The starting design was a 66-residue helical minibinder set against dCTP deaminase from Bacteria candidate phyla. Its second helix lay along a largely nonpolar patch of the target, with the third helix alongside. All structures and binding effects described here were computed, and none was measured at the bench.

Target: MILSDRDIKIALKKKELIVKPKPDLAVQLGSSSLDLRLGYTFRFFKHRKQAFVDPFDKKTTEGMTEEVTISAKEPYVIHPNEFVLASTLEWVEWGDALAARVEGRSSLGRLGLVIHSTAGHIDAGWRGTITLELRNIGMAPILLYPKMRICQLIFEPLSSPAEQPYTLKPGAKYHSKEGTTETAISKENL

Starting design: MTLDEIADEARAFFADYRDDPQGQALWAHFLILHDQFKAQGGDDDEDYREALRYALRVARRYLESR

Here is the predicted structure of the unmutated complex.
């Protein structure tokens, strides 16, 4: 079972689902999904002379990526076969009774843009932006502009509230600094 | 220039590439951008107009330099 457009509107109104900046429902709300927009930062993988990356050896993984910030005037150009990390513009949060799945948009998918290389599941109790694993498997470069609708969320109610939602799991990487302090979700962002 | 006027310019350009698979992909991408920019800000947003012109410039440079 997934949330319909009616259910998503109710969840937003009751603050059971929080999306910042506030979504433009006329544009972003589908019949059973909520479109999210592309943010401004990308992490790309630098050219390396090493034959392999060893995930257990920091020397082969350290410094392998670089961050770039794009603008409305100069988008990120993702070339065929390129892989890059990006994030959504929207910071999203929901409680222990919802999980979500992030899916691509069919129009961009037909160009060869893949927005997730593995599973798109997002745990109950999520707080943060959504990291996108972008790859161009098409034949021509794709321009990625900030604020373009890049993916969609599909919300799945849990049969019962999660006992260990993401923000309460031991070792959740970002929740202690950003999810539990007012400075991470600063009033100035409103 | 409006977003639709920029799209008319783009249509004229991409017509020369109607049988080129990369030209077809770039045209399809351009149309997606045009539709999104119209929906999200329309002609009132100079940034969207500039972005759409830039998209045409990039496509032209790519196709002509092959």
């Amino acid at each position: 079972m997934i949330l319909s457009d009616r259910d998503i509107k109710i969840a937003l109104k009751k603050k059971e689902l929080i999306v910042k900046p506030k979504p433009d429902l006329a544009v972003q709300l589908g019949s059973s999904s909520l479109d999210l927009r592309l943010g401004y930062t990308f992490r790309f993988f630098k050219h390396r002379k090493q034959a392999f990356v060893d995930p257990f050896d920091k020397k082969t993984t350290e410094g392998m990526t670089e961050e770039v910030t794009i603008s409305a005037k100069e988008p990120y150009v993702i070339h065929p076969n390129e892989f890059v990390l990006a994030s959504t513009l929207e910071w999203v949060e929901w409680g222990d009774a919802l999980a979500a799945r992030v899916e691509g948009r069919s129009s961009l998918g037909r160009l060869g843009l893949v927005i997730h290389s593995t599973a798109g599941h997002i745990d109950a109790g999520w707080r943060g932006t959504i990291t996108l694993e972008l790859r161009n498997i098409g034949m021509a470069p794709i321009l990625l502009y900030p604020k373009m609708r890049i993916c969609q969320l599909i919300f799945e109610p849990l049969s019962s509230p999660a006992e260990q939602p993401y923000t309460l799991k031991p070792g959740a990487k970002y929740h202690s600094k950003e999810g539990t302090t007012e400075t991470a979700i600063s009033k100035e962002n409103l | 220039m409006t977003l639709d006027e920029i799209a008319d310019e783009a249509r004229a350009f991409f017509a020369d590439y109607r049988d080129d698979p990369q030209g077809q992909a770039l045209w399809a991408h351009f149309l997606i951008l045009h539709d999104q920019f119209k929906a999200q800000g329309g002609d009132d947003d100079e940034d969207y107009r500039e972005a759409l012109r830039y998209a045409l410039r990039v496509a032209r440079r790519y196709l002509e330099s092959r």

On the second helix, the binder's Pro21, Gln22 and Leu26 covered the target loop from Met139 to Pro141. His29 and Ile32 met a patch that included the target's Leu111, Leu33 and Phe37 rested against its Tyr145, and Gln36 and Gln40 reached its Lys147 to Arg149. From the third helix, Ala51 also met Tyr145, while Tyr54, Val58 and Tyr62 lay against the target's Pro75, Leu143 and Pro141, respectively. Each variant was made from the incumbent, the best design up to that point, and compared with it.

## Variant 1: positions 25 and 51

With p.Ala25Leu and p.Ala51Glu together, predicted affinity was far lower. The binder's Ala25 had only grazed the target's Leu111, Met139 and Ala140, while Ala51 had sat against Tyr145 and hydrogen-bonded to it through the backbone. The variant could not be placed reliably. Either larger side chain may have crowded the interface, but the pair could not be separated.

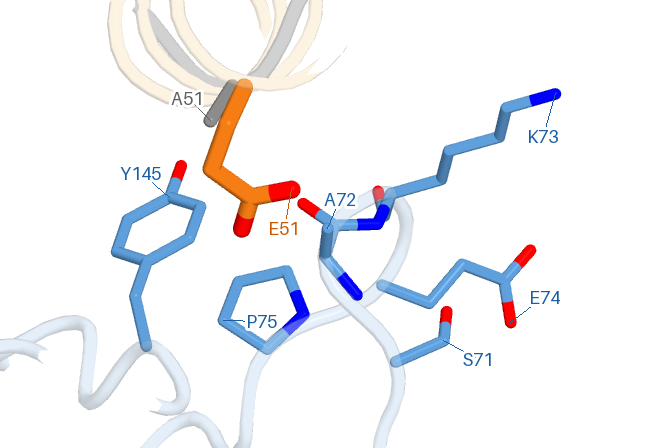
The edit p.Ala51Glu, overlaid on the earlier pose near the target's Ala72, Lys73 and Tyr145, with the old side chain gray, the new one orange and target residues blue. These views use one predicted model apiece and draw its polar contacts as dashes; a bond that most other predictions lack is treated as absent in the text.

## Variant 2: position 29

The edit p.His29Arg was computed to be strongly unfavorable. His29 had fitted against the target's Leu111, Ile142 and Leu143 and hydrogen-bonded to the Leu143 backbone. With arginine, no dependable binding mode emerged; a long, charged side chain probably suited this nonpolar recess poorly.

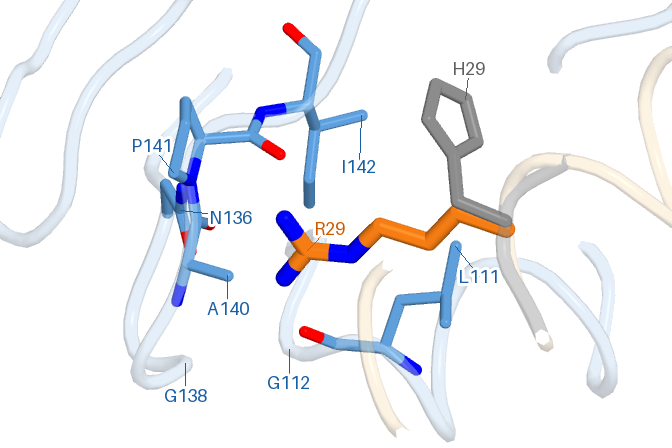
The edit p.His29Arg, overlaid on the earlier pose near the target's Leu111, Pro141 and Ile142.

## Variant 3: position 32

After p.Ile32Phe, the modelled interaction became much weaker. Ile32 had nestled against the target's Ser107, Leu108 and Leu111, and the variant's placement was uncertain. Phenylalanine is also hydrophobic, so the likely difficulty was the size and shape of its ring.

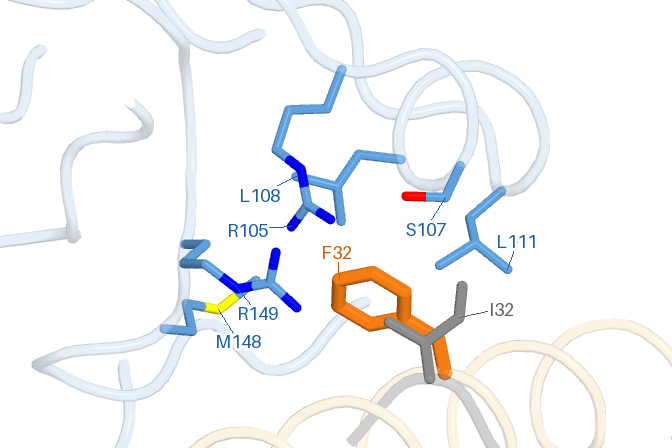
The edit p.Ile32Phe beside the target's Ser107, Leu108 and Leu111.

## Variant 4: positions 36 and 51

Combining p.Gln36Tyr with p.Ala51Pro was far inferior by the score. Gln36 had lain along the target's Met148 and Arg149, hydrogen-bonding to the latter's backbone. No convincing complex was obtained. Tyrosine may have been too bulky, or proline may have distorted the third helix where it met the target's Tyr145.

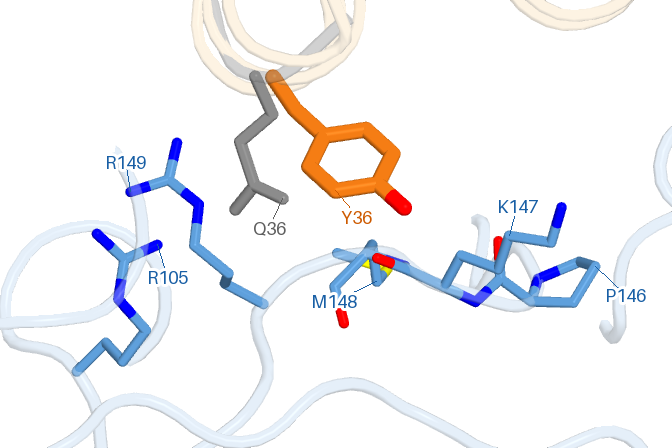
The edit p.Gln36Tyr, overlaid on the earlier pose near the target's Arg105, Met148 and Arg149.

## Variant 5: positions 40 and 51

The pair p.Gln40Met and p.Ala51Gly gave a much higher predicted affinity and became the incumbent. Gln40 had hydrogen-bonded to the target's Arg149 and the backbone of Lys147; methionine gave up those bonds and leaned on Lys147, whose long carbon chain can suit a nonpolar partner. Gly51 lost alanine's side-chain contact with the target's Tyr145 but kept the backbone hydrogen bond.

Elsewhere, the binder's Tyr48 gained contact with the target's Ala72 and a hydrogen bond to the Pro146 backbone, and Tyr54 reached Leu143. Removing a methyl group may have let the third helix settle closer, though neither edit could be credited alone.

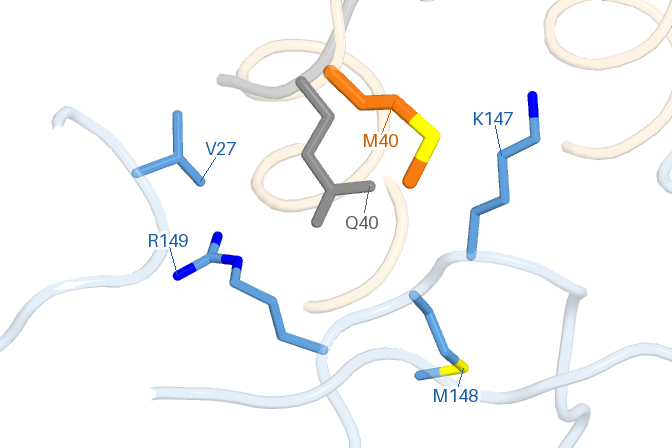
The edit p.Gln40Met beside the target's Lys147, Met148 and Arg149.

## Variant 6: position 15

Predicted affinity was essentially unchanged by p.Ala15Arg, and the edit was not kept. Neither side chain at this first-helix position made lasting contact with the target, which probably explained the indifference.

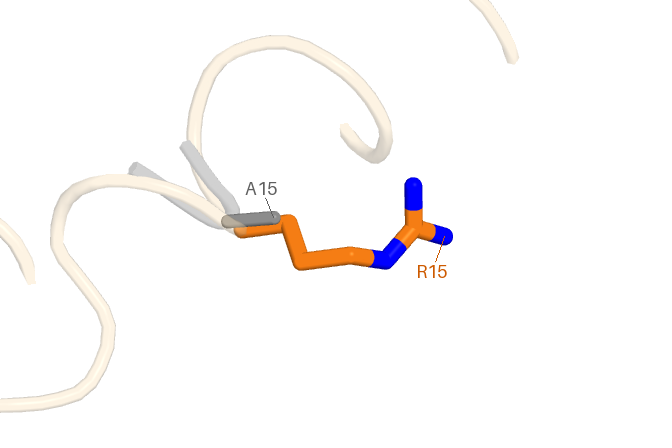
The edit p.Ala15Arg, with no target residue near enough to be drawn.

## Variant 7: position 32

Introducing p.Ile32Arg weakened the modelled interaction greatly. In the incumbent, Ile32 touched the target's Ser107 and Leu111; with arginine, the binder had no well-defined position. Taken with the phenylalanine result, this suggested a site for a compact aliphatic group. The target's nearby Arg105 may also have disfavored positive charge.

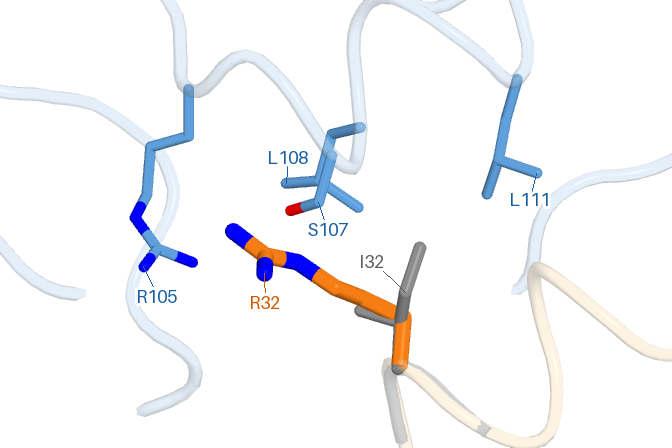
The edit p.Ile32Arg, overlaid on the earlier pose near the target's Arg105, Ser107 and Leu111.

## Variant 8: positions 21 and 37

Together, p.Pro21Glu and p.Phe37Met were computed to be highly unfavorable. Met37 still met the target's Tyr145, as phenylalanine had, but Glu21 lost proline's contact with Met139. The binder's Gln22 also let go of Met139, backbone hydrogen bond included, and Tyr54 left Leu143.

New contacts from the binder's Leu33 to Leu143 and Met40 to Met148 evidently did not compensate. Loosening at the start of the second helix was a plausible cause, although losing the aromatic ring at 37 could also have mattered.

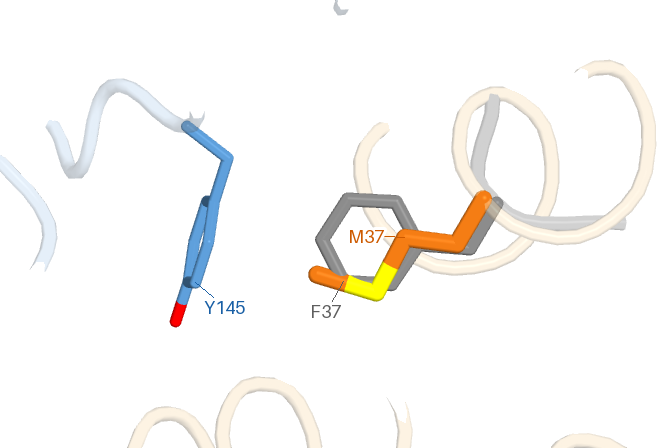
The edit p.Phe37Met beside the target's Tyr145.

## Variant 9: positions 18 and 40

Predicted affinity fell sharply with p.Arg18Pro and p.Met40Gln. Position 18, in a binder loop, had no persistent target contact before or after. The restored Gln40 merely brushed the target's Lys147, Met148 and Arg149, without its original hydrogen bonds. The binder's Tyr48 lost its hold on Ala72 and Pro146, and Asp47 shifted from the target's Lys73 to Ala72. This was consistent with a useful role for Met40, but proline could equally have disturbed the binder's loop.

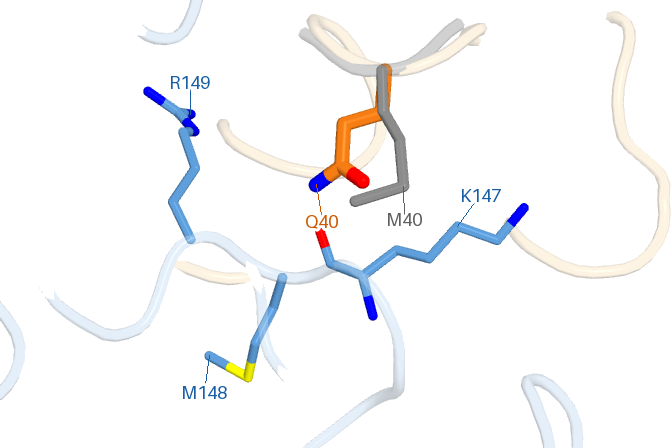
The edit p.Met40Gln beside the target's Lys147, Met148 and Arg149.

## Variant 10: positions 28 and 36

The variant carrying p.Ala28Arg and p.Gln36Asp was markedly inferior by the score. Arg28, like alanine, only skimmed the target's Leu111. Asp36 kept glutamine's contacts with Met148 and Arg149, including the backbone hydrogen bond, and added salt bridges to the target's Arg105 and Arg149. The contacts did not explain the result. Desolvating a carboxylate can cost more than its salt bridges return, but Arg28 could also have been responsible.

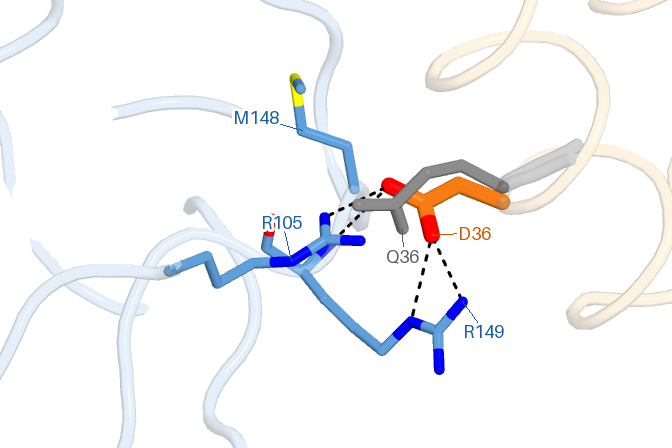
The edit p.Gln36Asp beside the target's Arg105, Met148 and Arg149.

## Variant 11: position 37

On its own, p.Phe37Val left the modelled interaction far weaker. Phe37 had rested on the target's Tyr145, and the valine variant found no trustworthy placement. Valine is short and a poorer helix former; like methionine, it also lacks the broad ring that probably suited Tyr145.

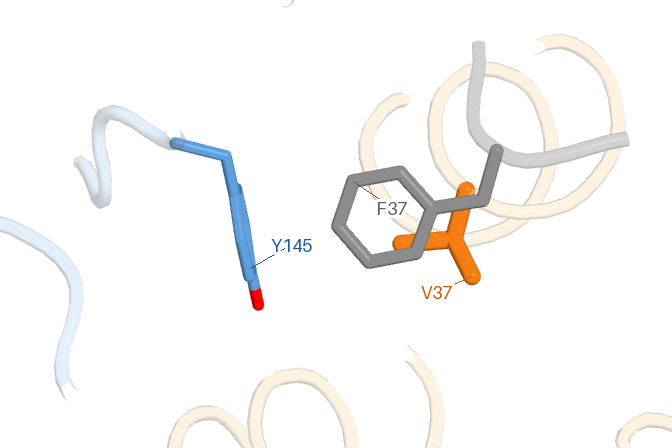
The edit p.Phe37Val beside the target's Tyr145.

## Variant 12: positions 40 and 54

For p.Met40Glu with p.Tyr54Glu, predicted affinity was much lower. Met40 had lain against the target's Lys147, and Tyr54 against its Pro75 and Leu143. The resulting complex was too uncertain to interpret. Despite the target's nearby lysines, exchanging nonpolar surface for carboxylates was probably costly at one or both positions.

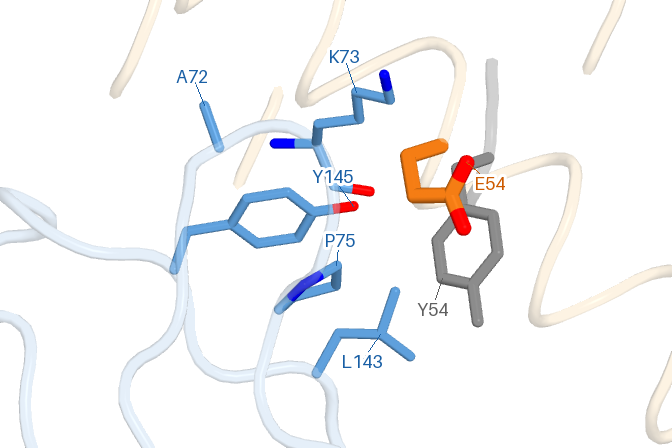
The edit p.Tyr54Glu beside the target's Lys73, Pro75, Leu143 and Tyr145.

## Variant 13: position 29

The edit p.His29Asn was computed to be favorable, and it was carried forward in a new incumbent. Asparagine kept histidine's contacts with the target's Leu111 and Ile142 and the hydrogen bond to the Leu143 backbone, while no longer pressing against Leu143. The binder's Gln22 gained contact with Ala140 and Leu33 with Met148, although Tyr54 lost Leu143. A smaller side chain making the same bond may have let the second helix seat better.

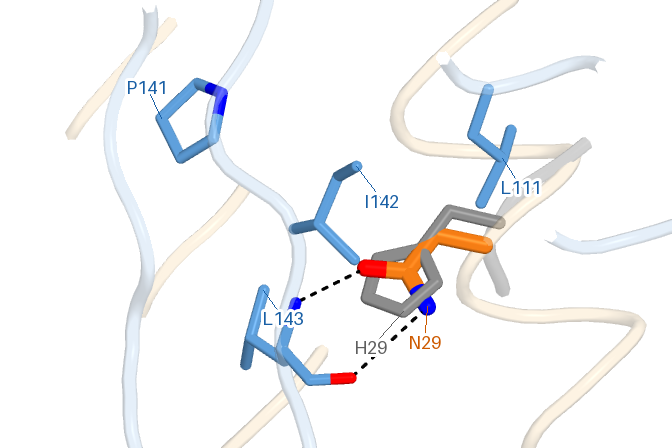
The edit p.His29Asn beside the target's Leu111, Ile142 and Leu143.

## Variant 14: position 29

With p.Asn29Thr, the modelled interaction weakened drastically. Asn29 had bonded to the target's Leu143 backbone from beside Leu111 and Ile142, whereas the threonine variant could not be positioned with confidence. Smallness alone was evidently insufficient. Histidine and asparagine hold a polar nitrogen at a similar reach, which short, branched threonine and long arginine probably could not reproduce.

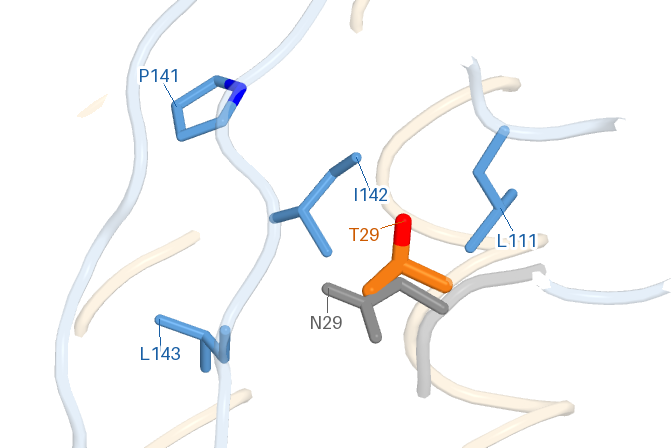
The edit p.Asn29Thr beside the target's Leu111, Ile142 and Leu143.

## Variant 15: position 33

The edit p.Leu33Arg proved greatly inferior by the score. Leu33 had sat against the target's Tyr145 and Met148, and arginine yielded no credible binding mode. Placing a charge among these nonpolar groups was the likely penalty.

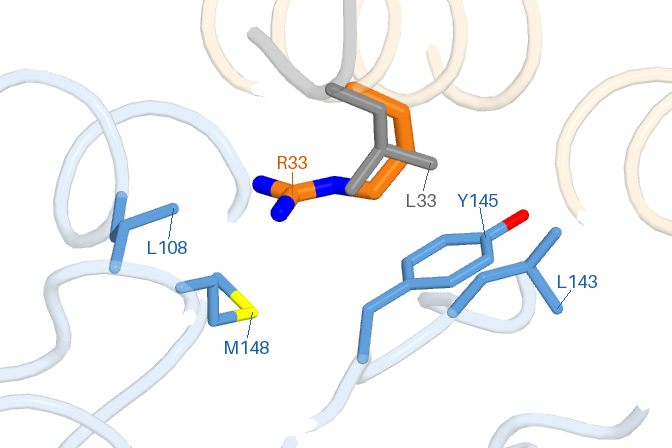
The edit p.Leu33Arg beside the target's Leu108, Leu143, Tyr145 and Met148.

## The final design and the target's preferences

The best design overall was variant 13, carrying p.His29Asn, p.Gln40Met and p.Ala51Gly. Its predicted affinity was far higher than the starting design's, and its interface was modelled with confidence.

Final design: MTLDEIADEARAFFADYRDDPQGQALWANFLILHDQFKAMGGDDDEDYREGLRYALRVARRYLESR

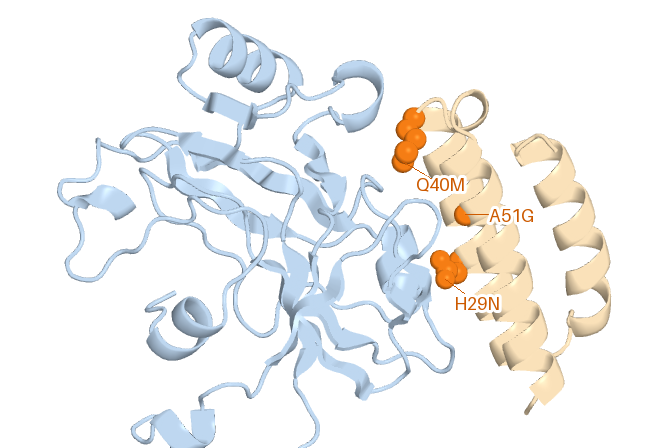
The whole final complex, with the target pale blue, the binder pale orange and the side chains that differ from the start as orange spheres.

The predictions favored a closely fitted, mostly nonpolar second helix. Single edits supported Ile32 against the target's Leu111, Leu33 against Tyr145 and Met148, and aromatic Phe37 against Tyr145. At 29 they favored a compact side chain able to hydrogen-bond to the target's Leu143 backbone, with asparagine ahead of histidine.

Met40 beside the target's Lys147 and Gly51 beside Tyr145 were favored as a pair. Paired edits also gave more tentative support for keeping the binder's Pro21, Gln36 and Tyr54, and small residues at 25 and 28. The changes to avoid, by these predictions, were arginine at 29, 32 or 33, an aromatic ring at 32, and short branched side chains at 29 or 37. No variant that added charge at the interface improved predicted binding, even when salt bridges formed.